# Editing a minibinder against a bacterial 5' nucleotidase

The target is a bacterial 5' nucleotidase of the NT5C type, or possibly one domain of it: MIGKNLEELRPHYKDRIQQYLNEPSFFSDLSIIKGSQEVIRDLQIEYEIFITTAAMEHPTSFEPKYQWLKKNFEFLSDLNFVFCGDKSIINADYLIDDNARHFKKFRGQGILFTAPHNIKETSYVRVNDWSEVREYFLG

The starting binder has 88 residues: MSEEKIKIAHNMPDFSRVWINYFVSLSYKDIDENGANSTEEQMKQRLEKIADRVLDLAKTQLSEEDLQPTKEKIDALIAQLLQLPFHS

A model of the two together, with the target as the first chain:
């Protein structure tokens, strides 16, 4: 039967891969973007920094995400972490995010952080990595 | 005297999820299009090329110390994907 896709032949393979990706140990040592800790540490000298996550779709992720933030950003207060759904309600001057859905109603300036799913987006200021974040805010 | 600082909110910078999910998305597309007509070795070679391309694109966001561990996680995913039935 030429041309059948794999999903027709083995309908659960994507579920198996998703279960594997969702194991907590899979991302435990690879989960931080290059330069983010150093740049955020420098930025907090001149700016008030908040780290946001749209965790509401998966409430069971709150505790793992909190522990990740404490581990990787021990120099920040818990009060600098924002667990929410719609980030456009955050009263900040800038919102840096890979998902432009949060920018449409945001009252400050949205800045798009490059990810594969947003490569074609052209409506917003873009930063490709934390080096470019540093350049934008610290020059 | 006190001056209110400019406030910057940034998405949680957990890198590997975004780029590994991209690798998975590209791999699903290749497997769906070619898997039934590929040997295991042919599929492995294509998945490894996809992995190399994804890692090359992600280099500005991966630290040097994370490059090899990230590749090892992708290689483990390739091994999982190759356990699927393929036709030669």
């Amino acid at each position: 039967m030429i041309g059948k896709n794999l999903e027709e032949l083995r309908p659960h393979y994507k579920d198996r891969i998703q279960q594997y990706l969702n194991e907590p140990s899979f991302f435990s040592d690879l989960s931080i973007i290059k330069g983010s800790q150093e740049v955020i540490r420098d930025l907090q000298i001149e700016y008030e920094i908040f780290i946001t996550t749209a965790a509401m779709e998966h409430p069971t992720s709150f505790e793992p995400k909190y522990q990740w933030l404490k581990k990787n950003f021990e120099f920040l207060s818990d009060l600098n972490f924002v667990f929410c759904g719609d980030k456009s309600i955050i009263n900040a001057d800038y919102l840096i995010d890979d998902n432009a859905r949060h920018f449409k109603k945001f009252r400050g300036q949205g800045i798009l952080f490059t990810a594969p799913h947003n490569i074609k987006e052209t409506s917003y200021v873009r930063v490709n990595d934390w080096s470019e974040v540093r350049e934008y805010f610290l020059g | 005297m006190s001056e209110e600082k400019i406030k910057i909110a940034h998405n949680m910078p957990d890198f590997s999820r975004v780029w590994i999910n991209y690798f998975v998305s590209l791999s699903y597309k290749d497997i769906d299009e070619n898997g039934a007509n590929s040997t295991e070795e042919q599929m492995k070679q294509r998945l490894e090329k996809i992995a190399d391309r994804v890692l090359d694109l992600a280099k500005t966001q991966l630290s040097e110390e994370d490059l090899q561990p990230t590749k090892e996680k992708i290689d483990a995913l390739i091994a999982q994907l190759l356990q699927l039935p393929f036709h030669s």

The site has a sheet region and a helical region. A short binder strand, K7 to N11, pairs through its backbone with the target's strands around F50 and I96, and the loop after it lies near target S31 and W68. The binder's first and third helices meet the target's stretch from L6 to F27, while its second helix ends near target K34 and N128.

All structures and outcomes here are computed rather than measured, so they may be mistaken. Each round edits the binder and compares the result with the reference, the best design so far.

1. What does T60->R + P85->L do? The pair ranks better and becomes the reference. T60, in the second helix, only grazes the target, whereas arginine lies against target N128 and forms salt bridges with D129 and E132. In the third helix, L85 trades proline's contact with target R10 for one with Y13. Placing a positive charge by an acidic patch is a plausible benefit, but this round cannot divide the credit between the edits.

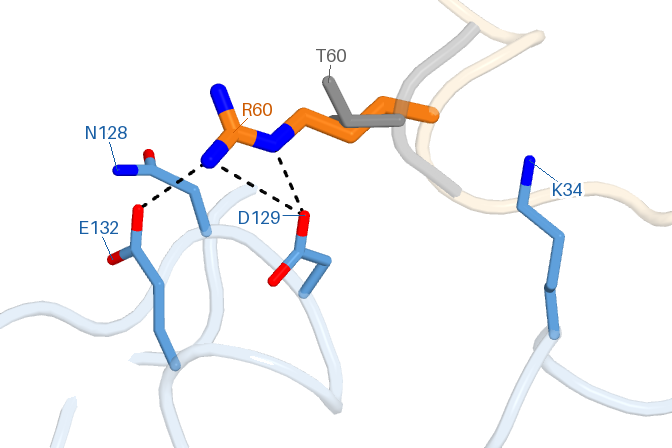
T60->R beside target K34, N128, D129 and E132, with the old side chain gray, the new one orange and target residues blue. In every panel, a dashed line is a polar contact in that particular model; only those that persist from model to model count as bonds in the text.

2. How does D14->H + L77->F fare? It ranks worse. In the loop after the strand, histidine keeps the contact with target L30 and adds W68, but loses aspartate's hydrogen bonds to S31. F77, in the third helix, retains leucine's neighbors and adds target I17. The lost hydrogen bonds may outweigh the added packing, though either edit could be responsible.

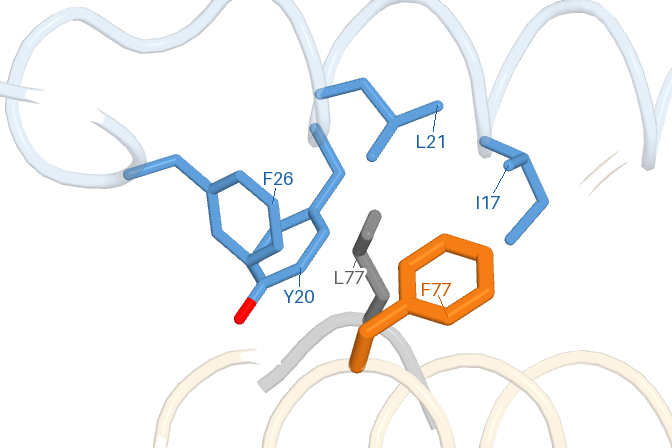
L77->F with target I17, Y20, L21 and F26.

3. What happens with K73->Y? The calculation disfavors it. This third-helix lysine hydrogen-bonds to the backbone of target F26. Tyrosine bonds to the backbone of target Y20 instead and rests against Y20, L21 and F26, while binder L77 loses touch with F26. The ring may be crowding a patch that its neighbor already covers.

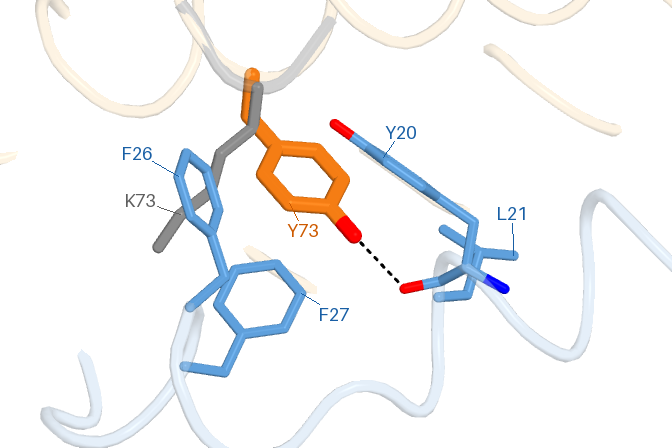
K73->Y among target Y20, L21, F26 and F27.

4. Where does H10->A land? It ranks better and is carried forward in the new reference. Alanine keeps the strand's backbone pairing with target F50 and T52 and still touches I96 and W130, although a further hydrogen bond to T52 disappears. Nearby, binder M12 gains contact with target I33. A small nonpolar side chain probably fits this hydrophobic spot more easily than the larger, polar histidine.

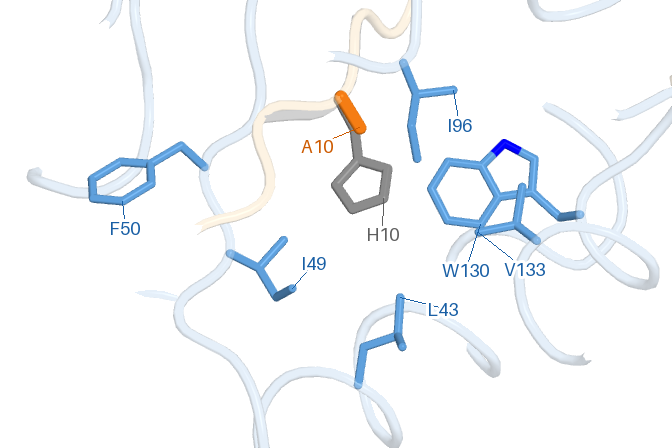
H10->A with target I49, F50, I96 and W130.

5. Does N11->S + Q80->L move the ranking? It stays about level, so the reference stands. At the strand's end, serine keeps the hydrogen bond to target K87 and the backbone pairing with I96, but gives up asparagine's bonds to T52 and D98. L80, in the third helix, touches target I17 and Y20 just as glutamine does.

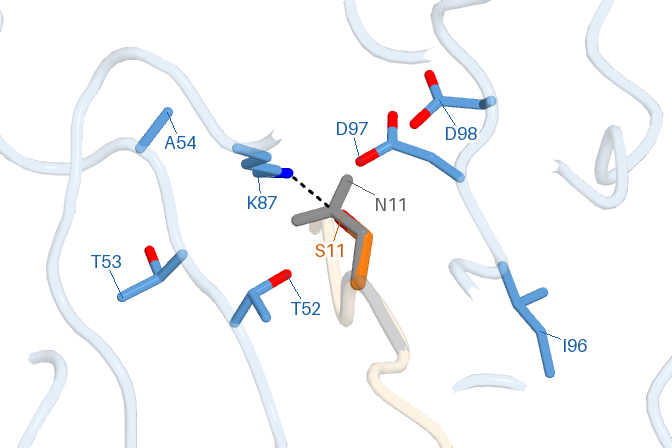
N11->S near target T52, K87, I96, D97 and D98.

6. What about Q80->L alone? This also ranks about the same. Position 80 keeps its partners, and binder L77 and L84 pick up target I17 and Y13, respectively, to no clear benefit. Since leucine is neutral by itself, the serine in round 5 appears to cost little.

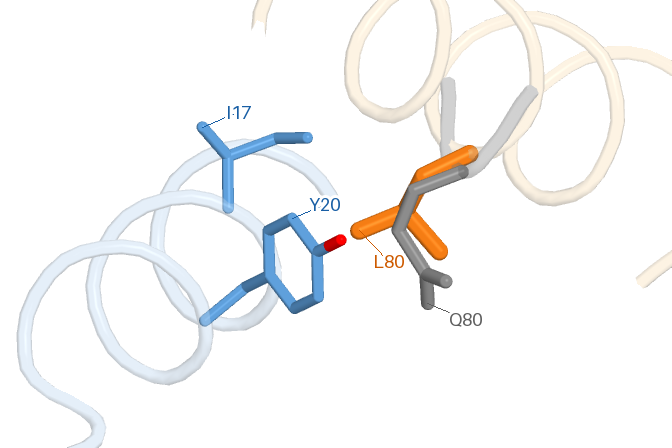
Q80->L against target I17 and Y20.

7. How does the calculation treat P69->K? It shows no real preference. Proline, in the third helix, has no lasting contact with the target, and lysine only brushes target D29. The charges are opposite, but no salt bridge forms.

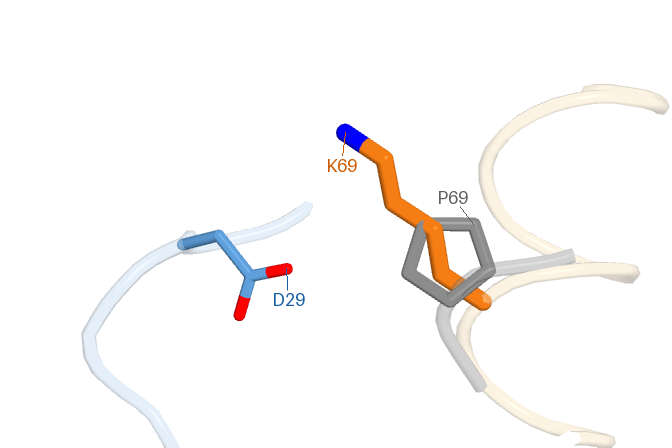
P69->K near target D29.

8. What comes of S88->D? The ranking is essentially unchanged. The binder's last residue skims target R10 as serine, and R10 and R16 as aspartate. This end of the chain is probably too loosely engaged for a complementary charge to count.

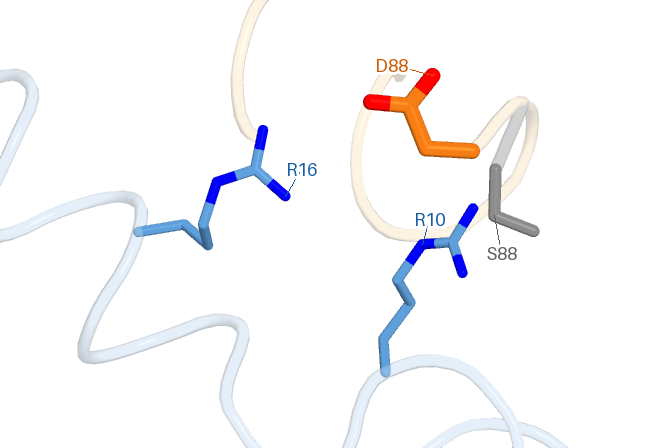
S88->D with target R10 and R16.

9. How does R60->I compare with the reference? It ranks far worse. The salt bridges to target D129 and E132 vanish, and isoleucine hardly reaches K34 and N128. Binder D14 and F15 also lose hydrogen bonds to target S31. This single edit shows that arginine matters here, most likely because it has both the length and the charge to engage the acidic patch.

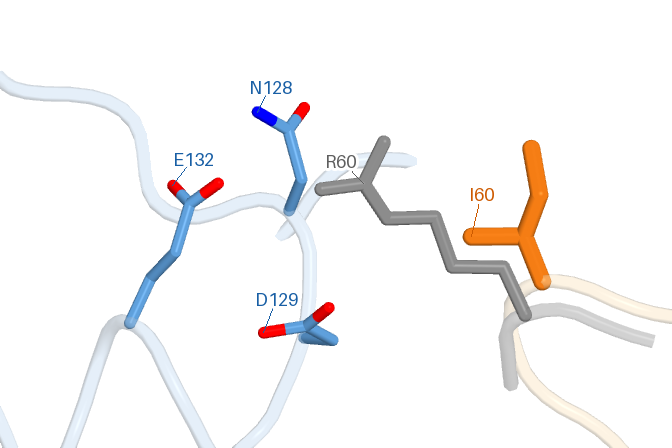
R60->I beside target N128, D129 and E132.

10. What is the effect of I6->P? The two designs rank about equally. Just ahead of the strand, proline preserves the backbone hydrogen bond with target E48 and the contacts with Y47 and D93. It loses target Y94, a contact that seems dispensable at this position.

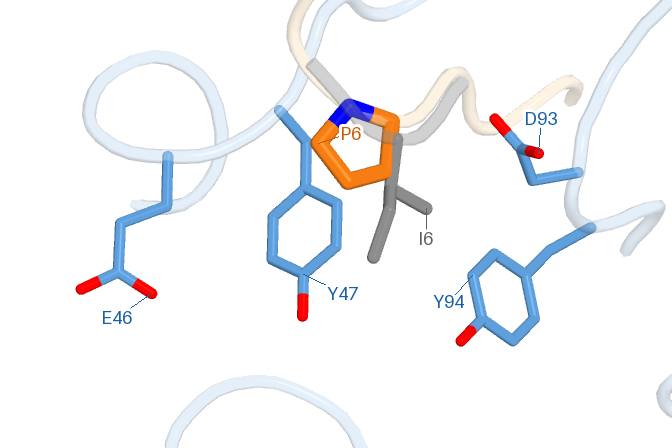
I6->P with target E46, Y47, D93 and Y94.

11. Where does D14->N + L81->F fall? It comes out about even. Asparagine still touches target L30 and hydrogen-bonds to the S31 side chain, though no longer to its backbone. F81 covers target Y13 and I17 from the third helix, as leucine does. Unless the edits offset each other, position 14 can do without its charge when a bond to S31 survives.

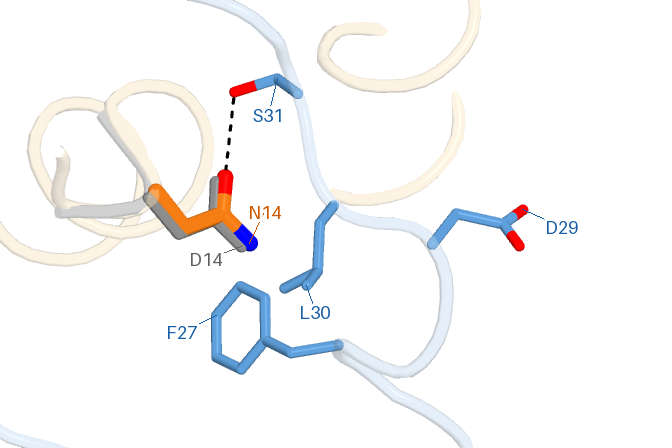
D14->N near target F27, D29, L30 and S31.

12. What follows from W19->F + L62->Q? The pair is disfavored. In the first helix, either ring at position 19 rests on target P116, and loop position 62 stays at the fringe of target S31 and K34. These local contacts do not explain the drop. Elsewhere, binder F15 and Q61 lose hydrogen bonds to target S31 and T114, respectively, suggesting a shift that cannot be pinned on either edit.

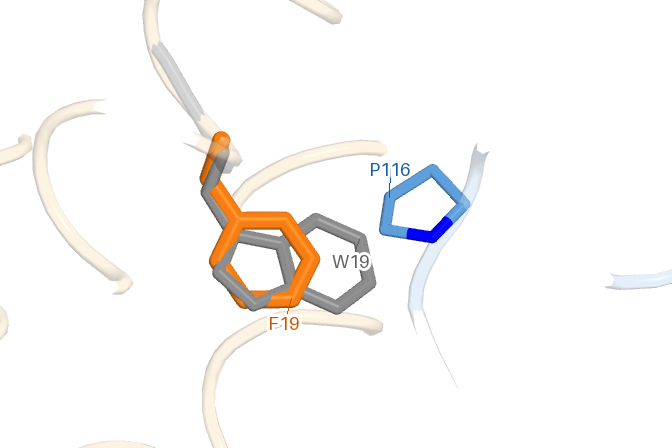
W19->F against target P116.

13. How does D14->I rank? It is far worse than the reference. Isoleucine touches target L30 and W68, but its side chain cannot replace aspartate's hydrogen bonds to S31. Binder M12 also shifts, leaving target I33, F73 and W130 for T53 and K65. A branched hydrophobic residue seems both to remove a polar anchor and to disturb the loop around it.

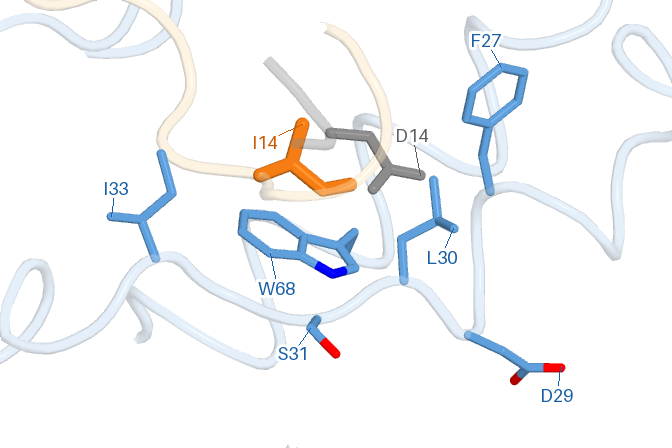
D14->I among target L30, S31, I33 and W68.

14. Does L85->V make a difference? It has little effect on the ranking. Leucine lies against target R10 and Y13, while the shorter valine only just reaches L9. That these contacts can go so cheaply suggests that R60 supplies most of the gain in round 1.

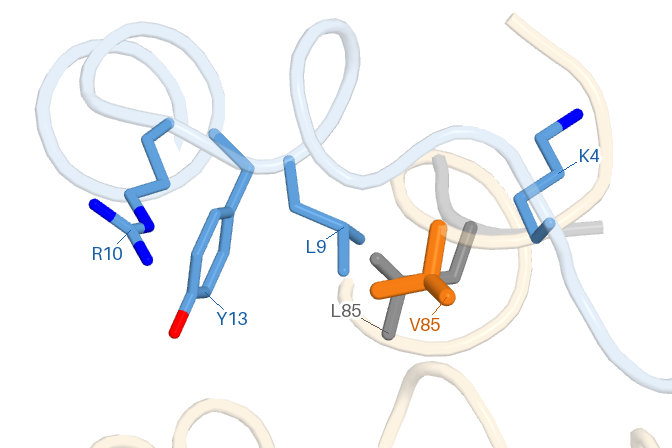
L85->V with target K4, L9, R10 and Y13.

15. What does P69->K + Q80->L give? Together, as separately, they rank level with the reference. K69 makes a glancing approach to target D29 that proline lacks, and L80 keeps glutamine's contacts with target I17 and Y20. Target R10 gains a salt bridge with binder D32 and loses touch with binder L85, for no net advantage.

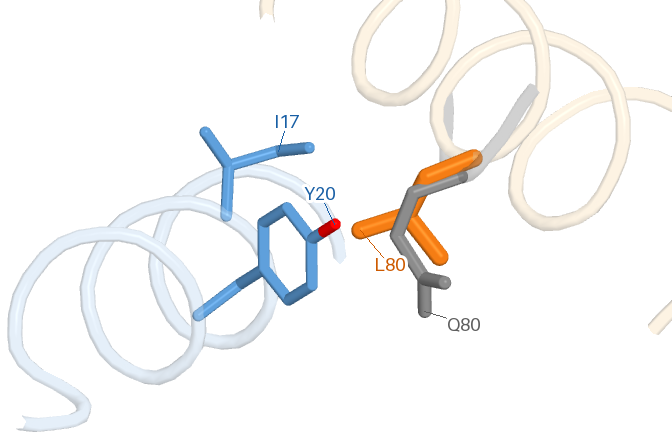
Q80->L beside target I17 and Y20.

16. How is D14->S received? The calculation disfavors it. Serine stays against target L30 but makes no hydrogen bond to S31, and no other contacts change. Being polar is apparently not enough: serine may be too short to reach where aspartate and asparagine do.

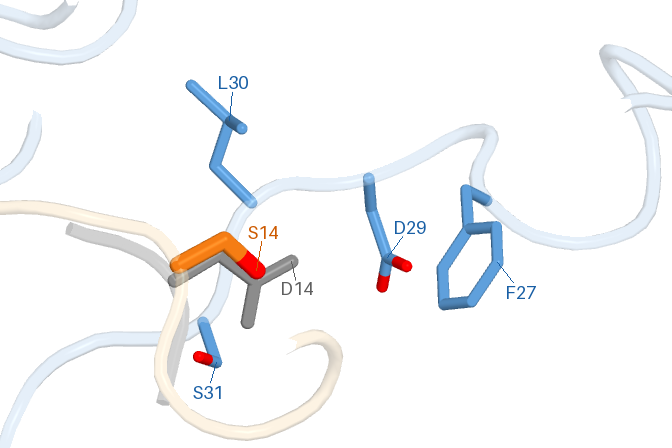
D14->S with target F27, D29, L30 and S31.

17. What happens under I6->P + Y28->S? The result is close to a tie. Proline again gives up target Y94 and keeps the backbone bond with E48. In the first helix, S28 loses tyrosine's packing against target Y13 and K14 and its hydrogen bond to K14. New hydrogen bonds to target Y13, from the S28 backbone and from binder D32, may compensate.

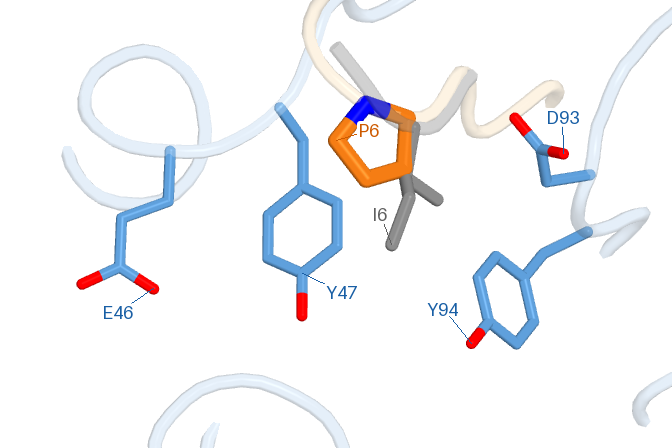
I6->P beside target E46, Y47, D93 and Y94.

18. Where does I31->L + L77->P stand? It ranks worse. L31, in the first helix, keeps isoleucine's contacts with target L6 and Y13. P77 retains target L21 but loses Y20 and F26. Proline also tends to disrupt helices because it lacks a backbone NH, making it the likelier cause, although it is not tested alone.

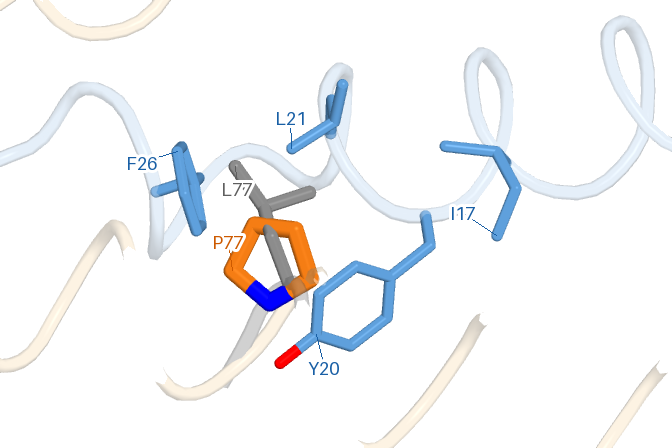
L77->P with target I17, Y20, L21 and F26.

19. How does A10->P + Y28->M turn out? It is neither favored nor disfavored. Proline loses the backbone pairing with target F50 but keeps T52, and adds I49 to its contacts with I96 and W130. That is consistent with this spot suiting compact nonpolar residues. M28 exchanges target Y13 for I17 and still touches K14, without tyrosine's hydrogen bond.

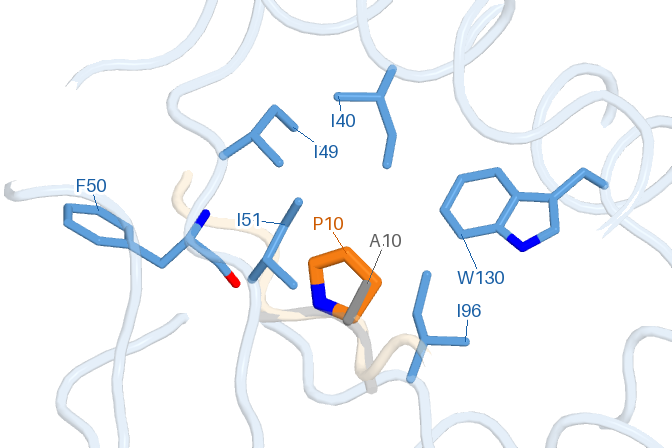
A10->P among target I49, F50, I96 and W130.

The best design overall is the reference set in round 4. It carries H10->A + T60->R + P85->L, ranks far better than the start and has a confidently predicted interface.

Its sequence is: MSEEKIKIAANMPDFSRVWINYFVSLSYKDIDENGANSTEEQMKQRLEKIADRVLDLAKRQLSEEDLQPTKEKIDALIAQLLQLLFHS

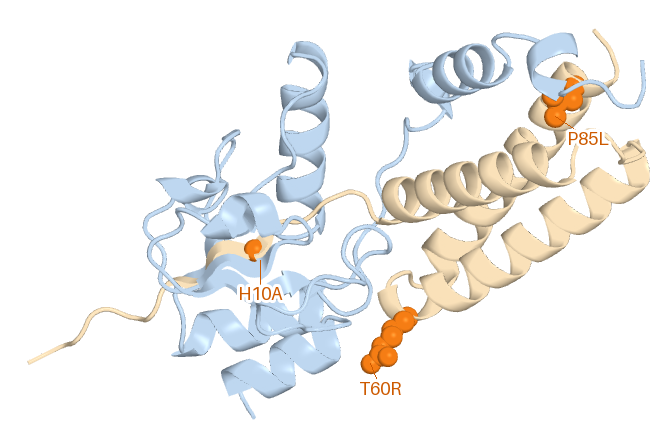
The final complex, with the target pale blue, the binder pale orange and the side chains that differ from the start shown as orange spheres.

What does this target want from a binder? In the predicted complex, binder residues 6 to 11 pair with the target's strands, I8 and M12 sit among hydrophobic target side chains, and L77 and L81 cover the target helix bearing I17 and Y20. On that framework, the predictions favor a small nonpolar residue at position 10 and a long, positive side chain at 60, where arginine reaches target D129 and E132. At position 14 they favor a side chain that hydrogen-bonds to target S31, either aspartate or probably asparagine. Binder positions 6, 11, 28, 69, 80, 81, 85 and 88 appear to tolerate the alternatives tried.

The predictions most strongly disfavor isoleucine at 14 or 60, and they also count against serine at 14 and tyrosine in place of K73. Histidine at 14, phenylalanine or proline at 77, and W19->F + L62->Q deserve caution too, though that evidence comes only from paired edits.